Researcher: The binder covers a patch of a bacterial GNAT family N-acetyltransferase where strands and helices present hydrophobic side chains and several loops carry charges.

The target sequence is: MNQVSYVIRPLEREDREWVAHLLDQRWGSTQMVSRGRALYGHLLPGFVAERPLPPPEDELSEAPVDDDETEENPAVKMEKIGLLTYNVEDGECEIVTLDSLQERQGVGTALVDALKAAAKEAAEIKRIWLVTTNDNLAALKFWQKRDFELVTVHRNAIVQARRLKPQIPIIGMEGIPIRDELELEYHT

The starting 66-residue minibinder is: MTMEELLEKYGEEGLLRMARENPGEVMSLLYEAEKDYPKMSPEERARYRELKVVARRHGYPSNIDD

The predicted pose of the binder on its target:
Amino acid sequence: MNQVSYVIRPLEREDREWVAHLLDQRWGSTQMVSRGRALYGHLLPGFVAERPLPPPEDELSEAPVDDDETEENPAVKMEKIGLLTYNVEDGECEIVTLDSLQERQGVGTALVDALKAAAKEAAEIKRIWLVTTNDNLAALKFWQKRDFELVTVHRNAIVQARRLKPQIPIIGMEGIPIRDELELEYHT
Amino acid sequence: MTMEELLEKYGEEGLLRMARENPGEVMSLLYEAEKDYPKMSPEERARYRELKVVARRHGYPSNIDD
């Protein structure tokens, strides 16, 4: 394990409790709405990004002497620093959530790349897709720079989403009314 | 505005209130502030992260945080 890189691995059943906690803390719920249906993010497949934790400060300062120095740090604890969840339906893979807990470390890109690789290995998956709101300039930039293409505007989709989530603000980034969902895709 | 400037102008509690009451505006402010992310102190980064979480919990419809 090295600090500069982190590893991406598929989610396992043992991760579900951590995922539920993360989604609840960061999004207020484990429930995600997709195509007018509820999905529960902690039950979805996905990928997690992990990096080695440094040993505790006092343990590091008391580094072992020569009597057992063959392994400097034999028990490496891993810290989860990112999450991607997805849903496969009808040969299409929807990205449902993406969480990078370490800003500006490429974690989001690495998670997306892992999904792209997995989807290319699965012969039945023909595309990866997602939606974002029309005001979310950061998301539009992020996805297009990662080779996703804008393909559909779902006009007024957020008007319908407010029936399930009435707290969605009327006005979003840069004073742009939040009204539509923009669909982006990546062909596999 | 940088995260330092936002904290100076609005204060921590002012920004938290804004995130609860005007989450879209806060997300816009944070998008601009993160351009200076490498210069943020650890405390400024913590406030930046907290404000994103508060905005999303109060209705900003995002499913991505890269």
């Amino acid at each position: 394990m090295n600090q500069v890189s982190y590893v991406i691995r598929p989610l396992e059943r043992e991760d579900r409790e951590w995922v539920a906690h993360l989604l609840d803390q960061r999004w207020g719920s484990t429930q995600m709405v997709s195509r007018g249906r509820a999905l529960y993010g902690h039950l979805l497949p996905g990928f997690v990004a992990e990096r080695p934790l440094p040993p505790p400060e006092d343990e590091l300062s008391e580094a072992p002497v020569d009597d057992d120095e063959t392994e400097e740090n034999p028990a490496v604890k891993m810290e989860k620093i990112g999450l991607l969840t997805y849903n496969v339906e009808d040969g299409e893979c929807e990205i449902v959530t993406l969480d990078s807990l370490q800003e500006r470390q490429g974690v989001g890109t690495a998670l997306v790349d892992a999904l792209k690789a997995a989807a290319k290995e699965a012969a039945e998956i023909k595309r990866i897709w997602l939606v974002t709101t029309n005001d979310n300039l950061a998301a539009l930039k992020f996805w297009q720079k990662r080779d996703f293409e804008l393909v559909t505007v779902h006009r007024n989709a957020i008007v319908q989403a407010r029936r399930l989530k009435p707290q969605i603000p009327i006005i979003g980034m840069e004073g742009i009314p939040i009204r539509d969902e923009l669909e982006l895709e990546y062909h596999t | 505005m940088t995260m330092e400037e936002l904290l100076e102008k609005y204060g921590e509690e002012g920004l938290l209130r804004m995130a609860r009451e005007n989450p879209g505006e806060v997300m816009s402010l944070l998008y601009e502030a993160e351009k200076d992310y490498p210069k943020m102190s650890p405390e400024e980064r913590a406030r930046y992260r907290e404000l994103k979480v508060v905005a999303r919990r109060h209705g900003y419809p995002s499913n991505i945080d890269d």

How do they meet?

Modeller: Every structure and outcome here comes from prediction, with no affinity measured. The binder's third helix lies against target A138, M173 and R104, and its fourth meets target E103 and the stretch from D24 to G28. Its C-terminal loop forms backbone hydrogen bonds with the target strand carrying L98 and S100.

Researcher: Each variant alters the running best, initially the starting binder. What happens with G24D in helix 3, K52H in helix 4 and P61V in the terminal loop?

Modeller: Computed binding goes down sharply. Originally, G24 grazes target I171 to M173, K52 forms a salt bridge with target E103, and P61 rests against target T133, I168 and I178. The variant has no reliable placement, so its contacts cannot reveal which substitution matters.

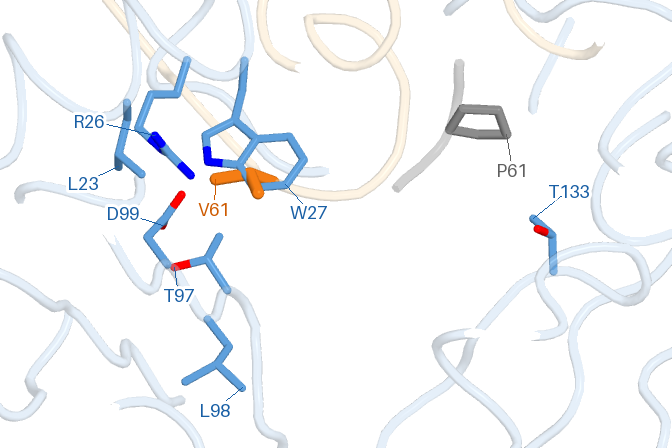
P61V is overlaid on the earlier pose near target W27 and T133, with the old side chain gray, the new one orange and target residues blue. Dashes in these pictures mark polar contacts in a single prediction; a bond that most other predictions lack is treated as absent in the text.

Researcher: What about R56Y in helix 4 with Y60H in the loop?

Modeller: The pair is predicted to be very damaging. In the running best, R56 hydrogen bonds to the backbone of target R26 and leans on target W27. Y60 hydrogen bonds to target D135 and lies against target M173 and I178. A shorter histidine may not span those partners, though the new arrangement is uncertain.

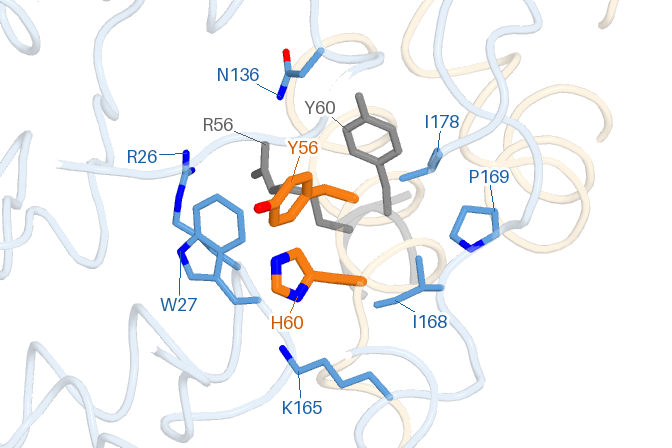
Y60H and R56Y are overlaid on the earlier pose near target R26, W27 and I178.

Researcher: And two loop substitutions, Y60F and D65E?

Modeller: They are predicted to diminish binding greatly. D65 normally pairs with the charge of target R26 while its backbone bonds to target L98 and S100. Glutamate adds a carbon there, and phenylalanine removes the hydroxyl available to target D135. Either might upset a precise fit, but no dependable pose emerges.

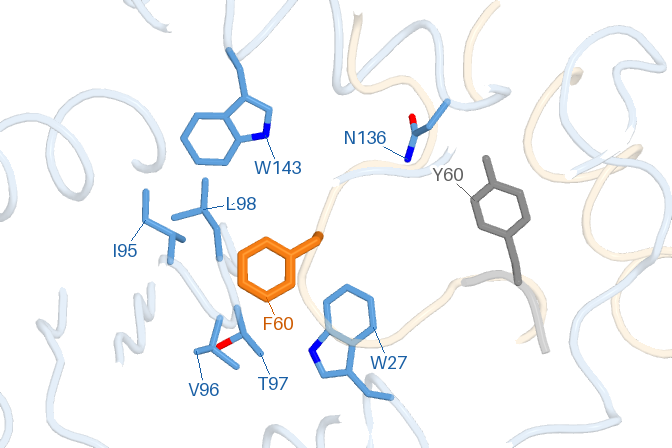
Y60F is overlaid on the earlier pose with target W27, L98 and N136.

Researcher: How does R57E in helix 4 fare with D66F at the C-terminus?

Modeller: Computed binding goes up, making this the running best. Where D66 touches only target F142, F66 also covers target A138 and A139, a nonpolar patch that plausibly suits a ring better than a carboxylate. E57 merely brushes target Q25, giving up arginine's hydrogen bonds to the target backbone at D24 and Q25. Binder I64 trades target F142 for T97, and binder S62 eases off target W27. F66 seems the likelier contributor, but it is not isolated.

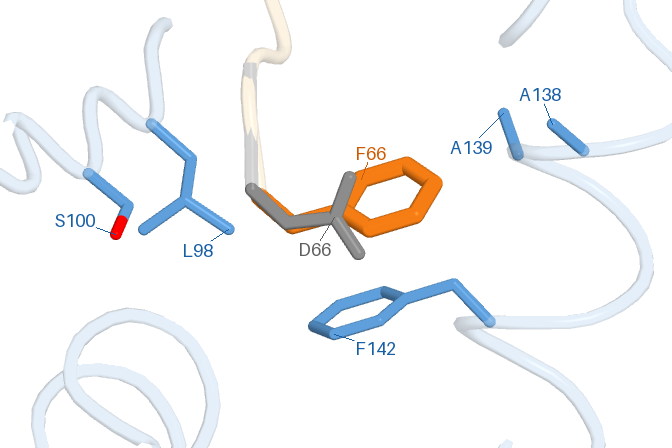
D66F is shown with target A138, A139 and F142.

Researcher: What follows from E25A in helix 3, plus Y60E and S62N in the loop?

Modeller: Computed binding goes far down. E25 only skims target G172, and S62 skims target W27 and N136. Y60E removes a well-packed ring and could put a negative charge beside target D135. That is a plausible cause, though the variant cannot be placed with confidence.

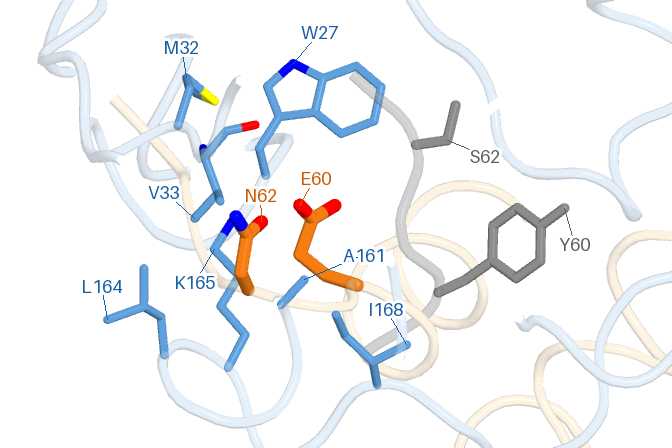
Y60E and S62N are overlaid on the earlier pose near target W27, M32 and I168.

Researcher: Suppose we combine Y37A in helix 3 with F66V at the terminus.

Modeller: That is predicted to be tolerated, with binding about unchanged, so the running best stays. Alanine loses tyrosine's contacts with target E103 and R104. Valine keeps target F142 and exchanges the two target alanines for L98. Binder R45 gains a salt bridge to target E103, which may offset the losses.

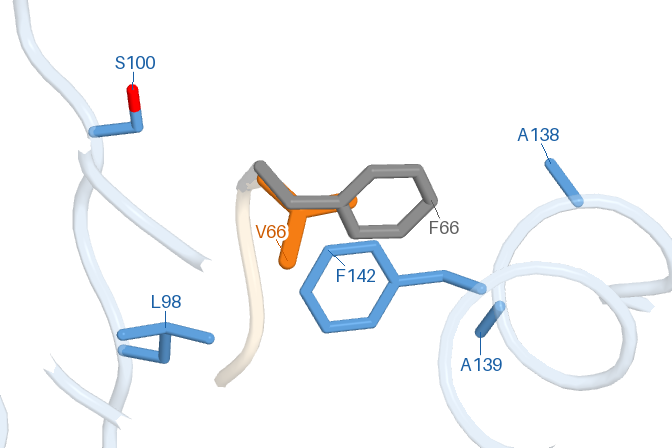
F66V is shown with target L98, A138, A139 and F142.

Researcher: What do R56F in helix 4 and D65A in the loop do?

Modeller: They are predicted to be severely damaging. Both original residues lie against target W27, and alanine cannot reproduce the salt bridge from D65 to target R26. Losing it may loosen the loop, but there is no trustworthy pose, and R56F could contribute too.

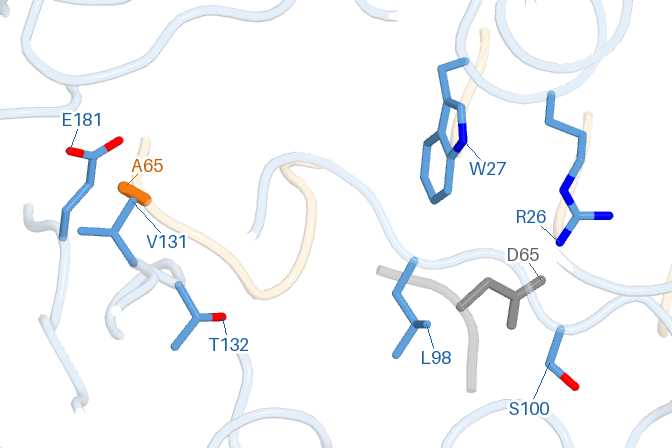
D65A is overlaid on the earlier pose with target R26, W27, L98 and S100.

Researcher: How about the helix 3 neighbours Y37F and P38D?

Modeller: These are predicted to boost binding, and both join the running best. The contacts do not explain why. F37 meets target E103 and R104 as tyrosine does, neither residue at binder position 38 holds a steady contact, and binder E34 loses its salt bridge to target R104. Removing proline might help the helix, but that is conjecture.

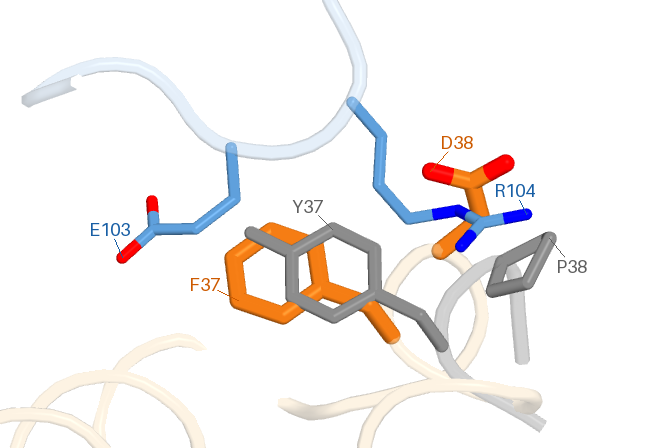
Y37F and P38D are shown with target E103 and R104.

Researcher: And K52N in helix 4 alongside Y60I in the loop?

Modeller: Computed binding goes down steeply, leaving no credible pose. K52 has only a marginal contact with target E103 in the running best, whereas Y60 still engages target D135, M173 and I178. Isoleucine is hydrophobic but lacks both ring and hydroxyl, so I suspect Y60I without excluding K52N.

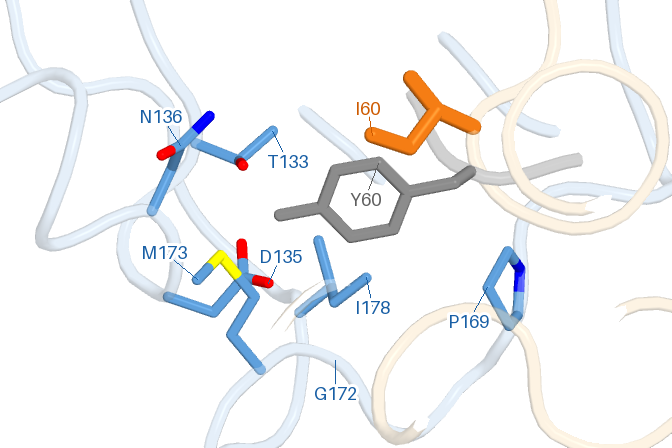
Y60I is overlaid on the earlier pose near target D135, M173 and I178.

Researcher: What of E34L in helix 3, Y48D in helix 4 and I64Q in the loop?

Modeller: This variant is predicted to diminish binding. Binder position 34 stays peripheral. D48 replaces a ring resting on target E103 with a like charge, binder D65 also comes near that glutamate, and binder R49 loses its salt bridge to it. Q64 gains hydrogen bonds to target W143 and the V131 backbone but loses isoleucine's packing against target T97 and L98. Repulsion and lost packing may outweigh the new bonds.

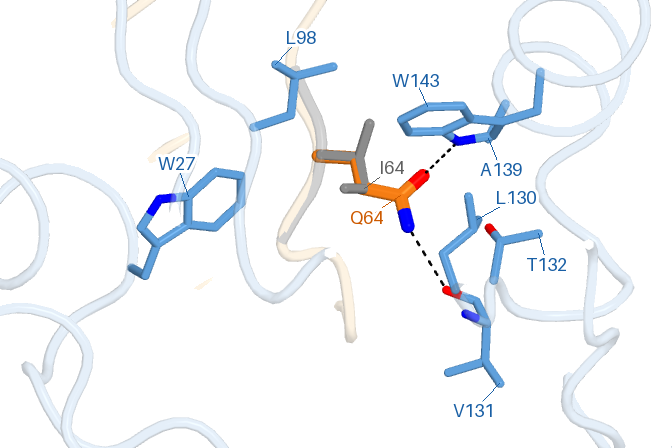
I64Q is shown with target L98, V131 and W143.

Researcher: Where do Y31R in helix 3 and K52Q in helix 4 lead?

Modeller: Together they are predicted to be highly damaging. Y31 sits against target A138 and M173, while K52 hardly reaches target E103. Arginine may fit the first site poorly, but without a reliable pose the cause stays open.

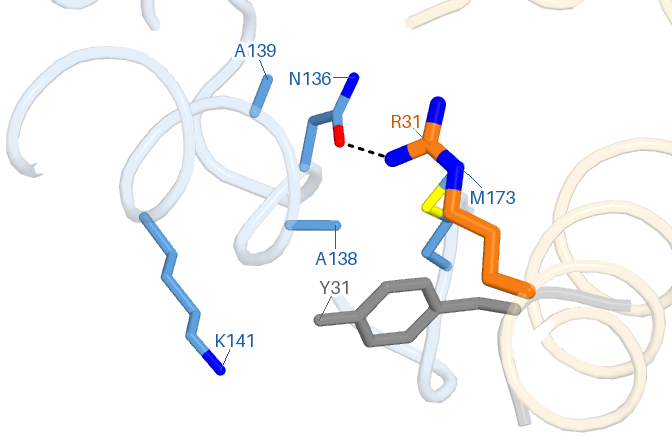
Y31R is shown with target A138, K141 and M173.

Researcher: What if helix 3 takes G24Y and helix 4 takes E57F?

Modeller: Computed binding goes down a long way. G24 lies close to the target's I171 to M173 loop, where a bulky ring may not fit. E57 has just a glancing contact with target Q25 to lose. Crowding is only an inference, since the variant's placement is unresolved.

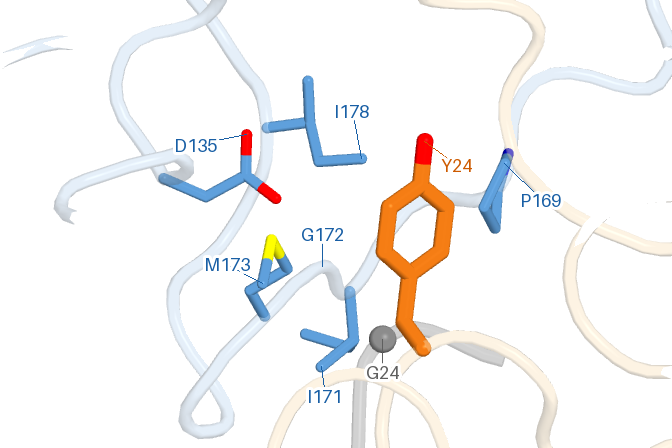
G24Y is shown with target I171, G172 and M173.

Researcher: How does Y31E in helix 3 do with V53I and E57R in helix 4?

Modeller: The combination is predicted to be advantageous and becomes the running best. V53 only grazes target Q25, while the larger I53 settles against target R26. Restored R57 hydrogen bonds to the backbone of target D24 and touches target G28. E31 keeps tyrosine's contacts with target A138 and M173, despite the like charge of target E174 nearby. Binder E34 and D38 also gain salt bridges to target R104. These additions plausibly help, but no single substitution can take the credit.

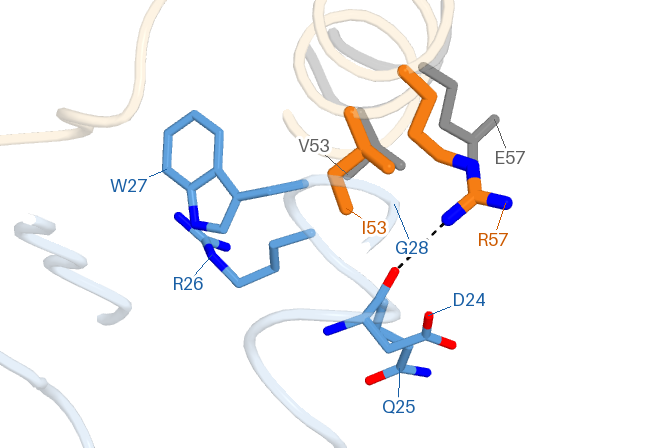
E57R and V53I are shown with target D24, Q25, R26 and G28.

Researcher: What happens with D36G in helix 3 and S62T in the loop?

Modeller: They are predicted to diminish binding greatly, although the contacts change little. G36 loses a faint contact with target R104, and T62, like serine, only brushes the target around W27. Binder N63 gains target M32, while binder I64 loses target T97. Glycine might weaken the helix, or branched threonine distort the loop, but the contacts hardly explain so large a drop.

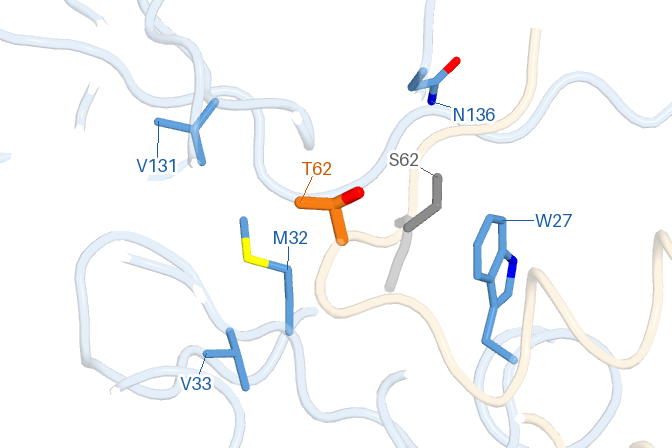
S62T is shown with target W27, M32, V33 and V131.

Researcher: And G59R with P61W, both in the loop?

Modeller: Computed binding goes down heavily, and no convincing pose remains. G59 skirts target Q167 to P169, and P61 nestles against target T133, I168 and I178. Glycine and proline have distinctive backbone preferences, so large replacements could reshape the loop as well as crowd it.

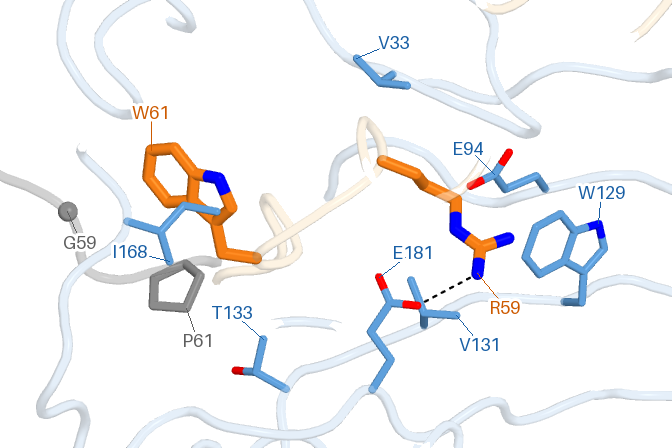
P61W and G59R are shown with target W129, T133 and I168.

Researcher: Which design is best overall?

Modeller: The one carrying Y31E, Y37F, P38D, V53I and D66F, with binder position 57 back to arginine. Its predicted binding is far better than the start's, and its interface is modelled with confidence.

Its sequence is: MTMEELLEKYGEEGLLRMARENPGEVMSLLEEAEKDFDKMSPEERARYRELKIVARRHGYPSNIDF

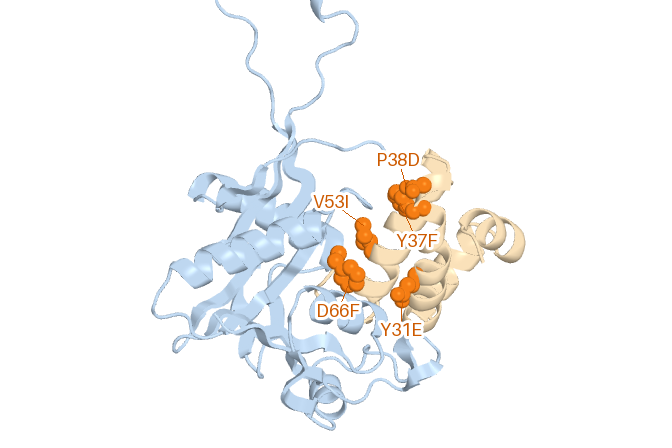
The final complex shows the target in pale blue, the binder in pale orange and side chains differing from the start as orange spheres.

Researcher: So what does this target want from a binder?

Modeller: The predictions favor a terminal loop whose N63 and D65 backbone pairs with target L98 and S100, with that aspartate also meeting target R26. Around it, they favor Y60 offering a ring and hydroxyl at target D135, compact P61, hydrophobic I64 against target L98 and W143, and a nonpolar residue 66 against target F142.

On the binder's helices, they favor acidic E34 and D38 near target R104, basic R49 at target E103, I53 and R56 against target R26 and W27, and R57 bonding to the target backbone. Binder position 31 need not be aromatic.

They argue against enlarging binder G24 or G59, replacing binder K52, R56, Y60, P61, S62 or D65, putting arginine at binder position 31, or combining an acid at 48 with a polar residue at 64. Because every variant combines substitutions, each preference remains an inference.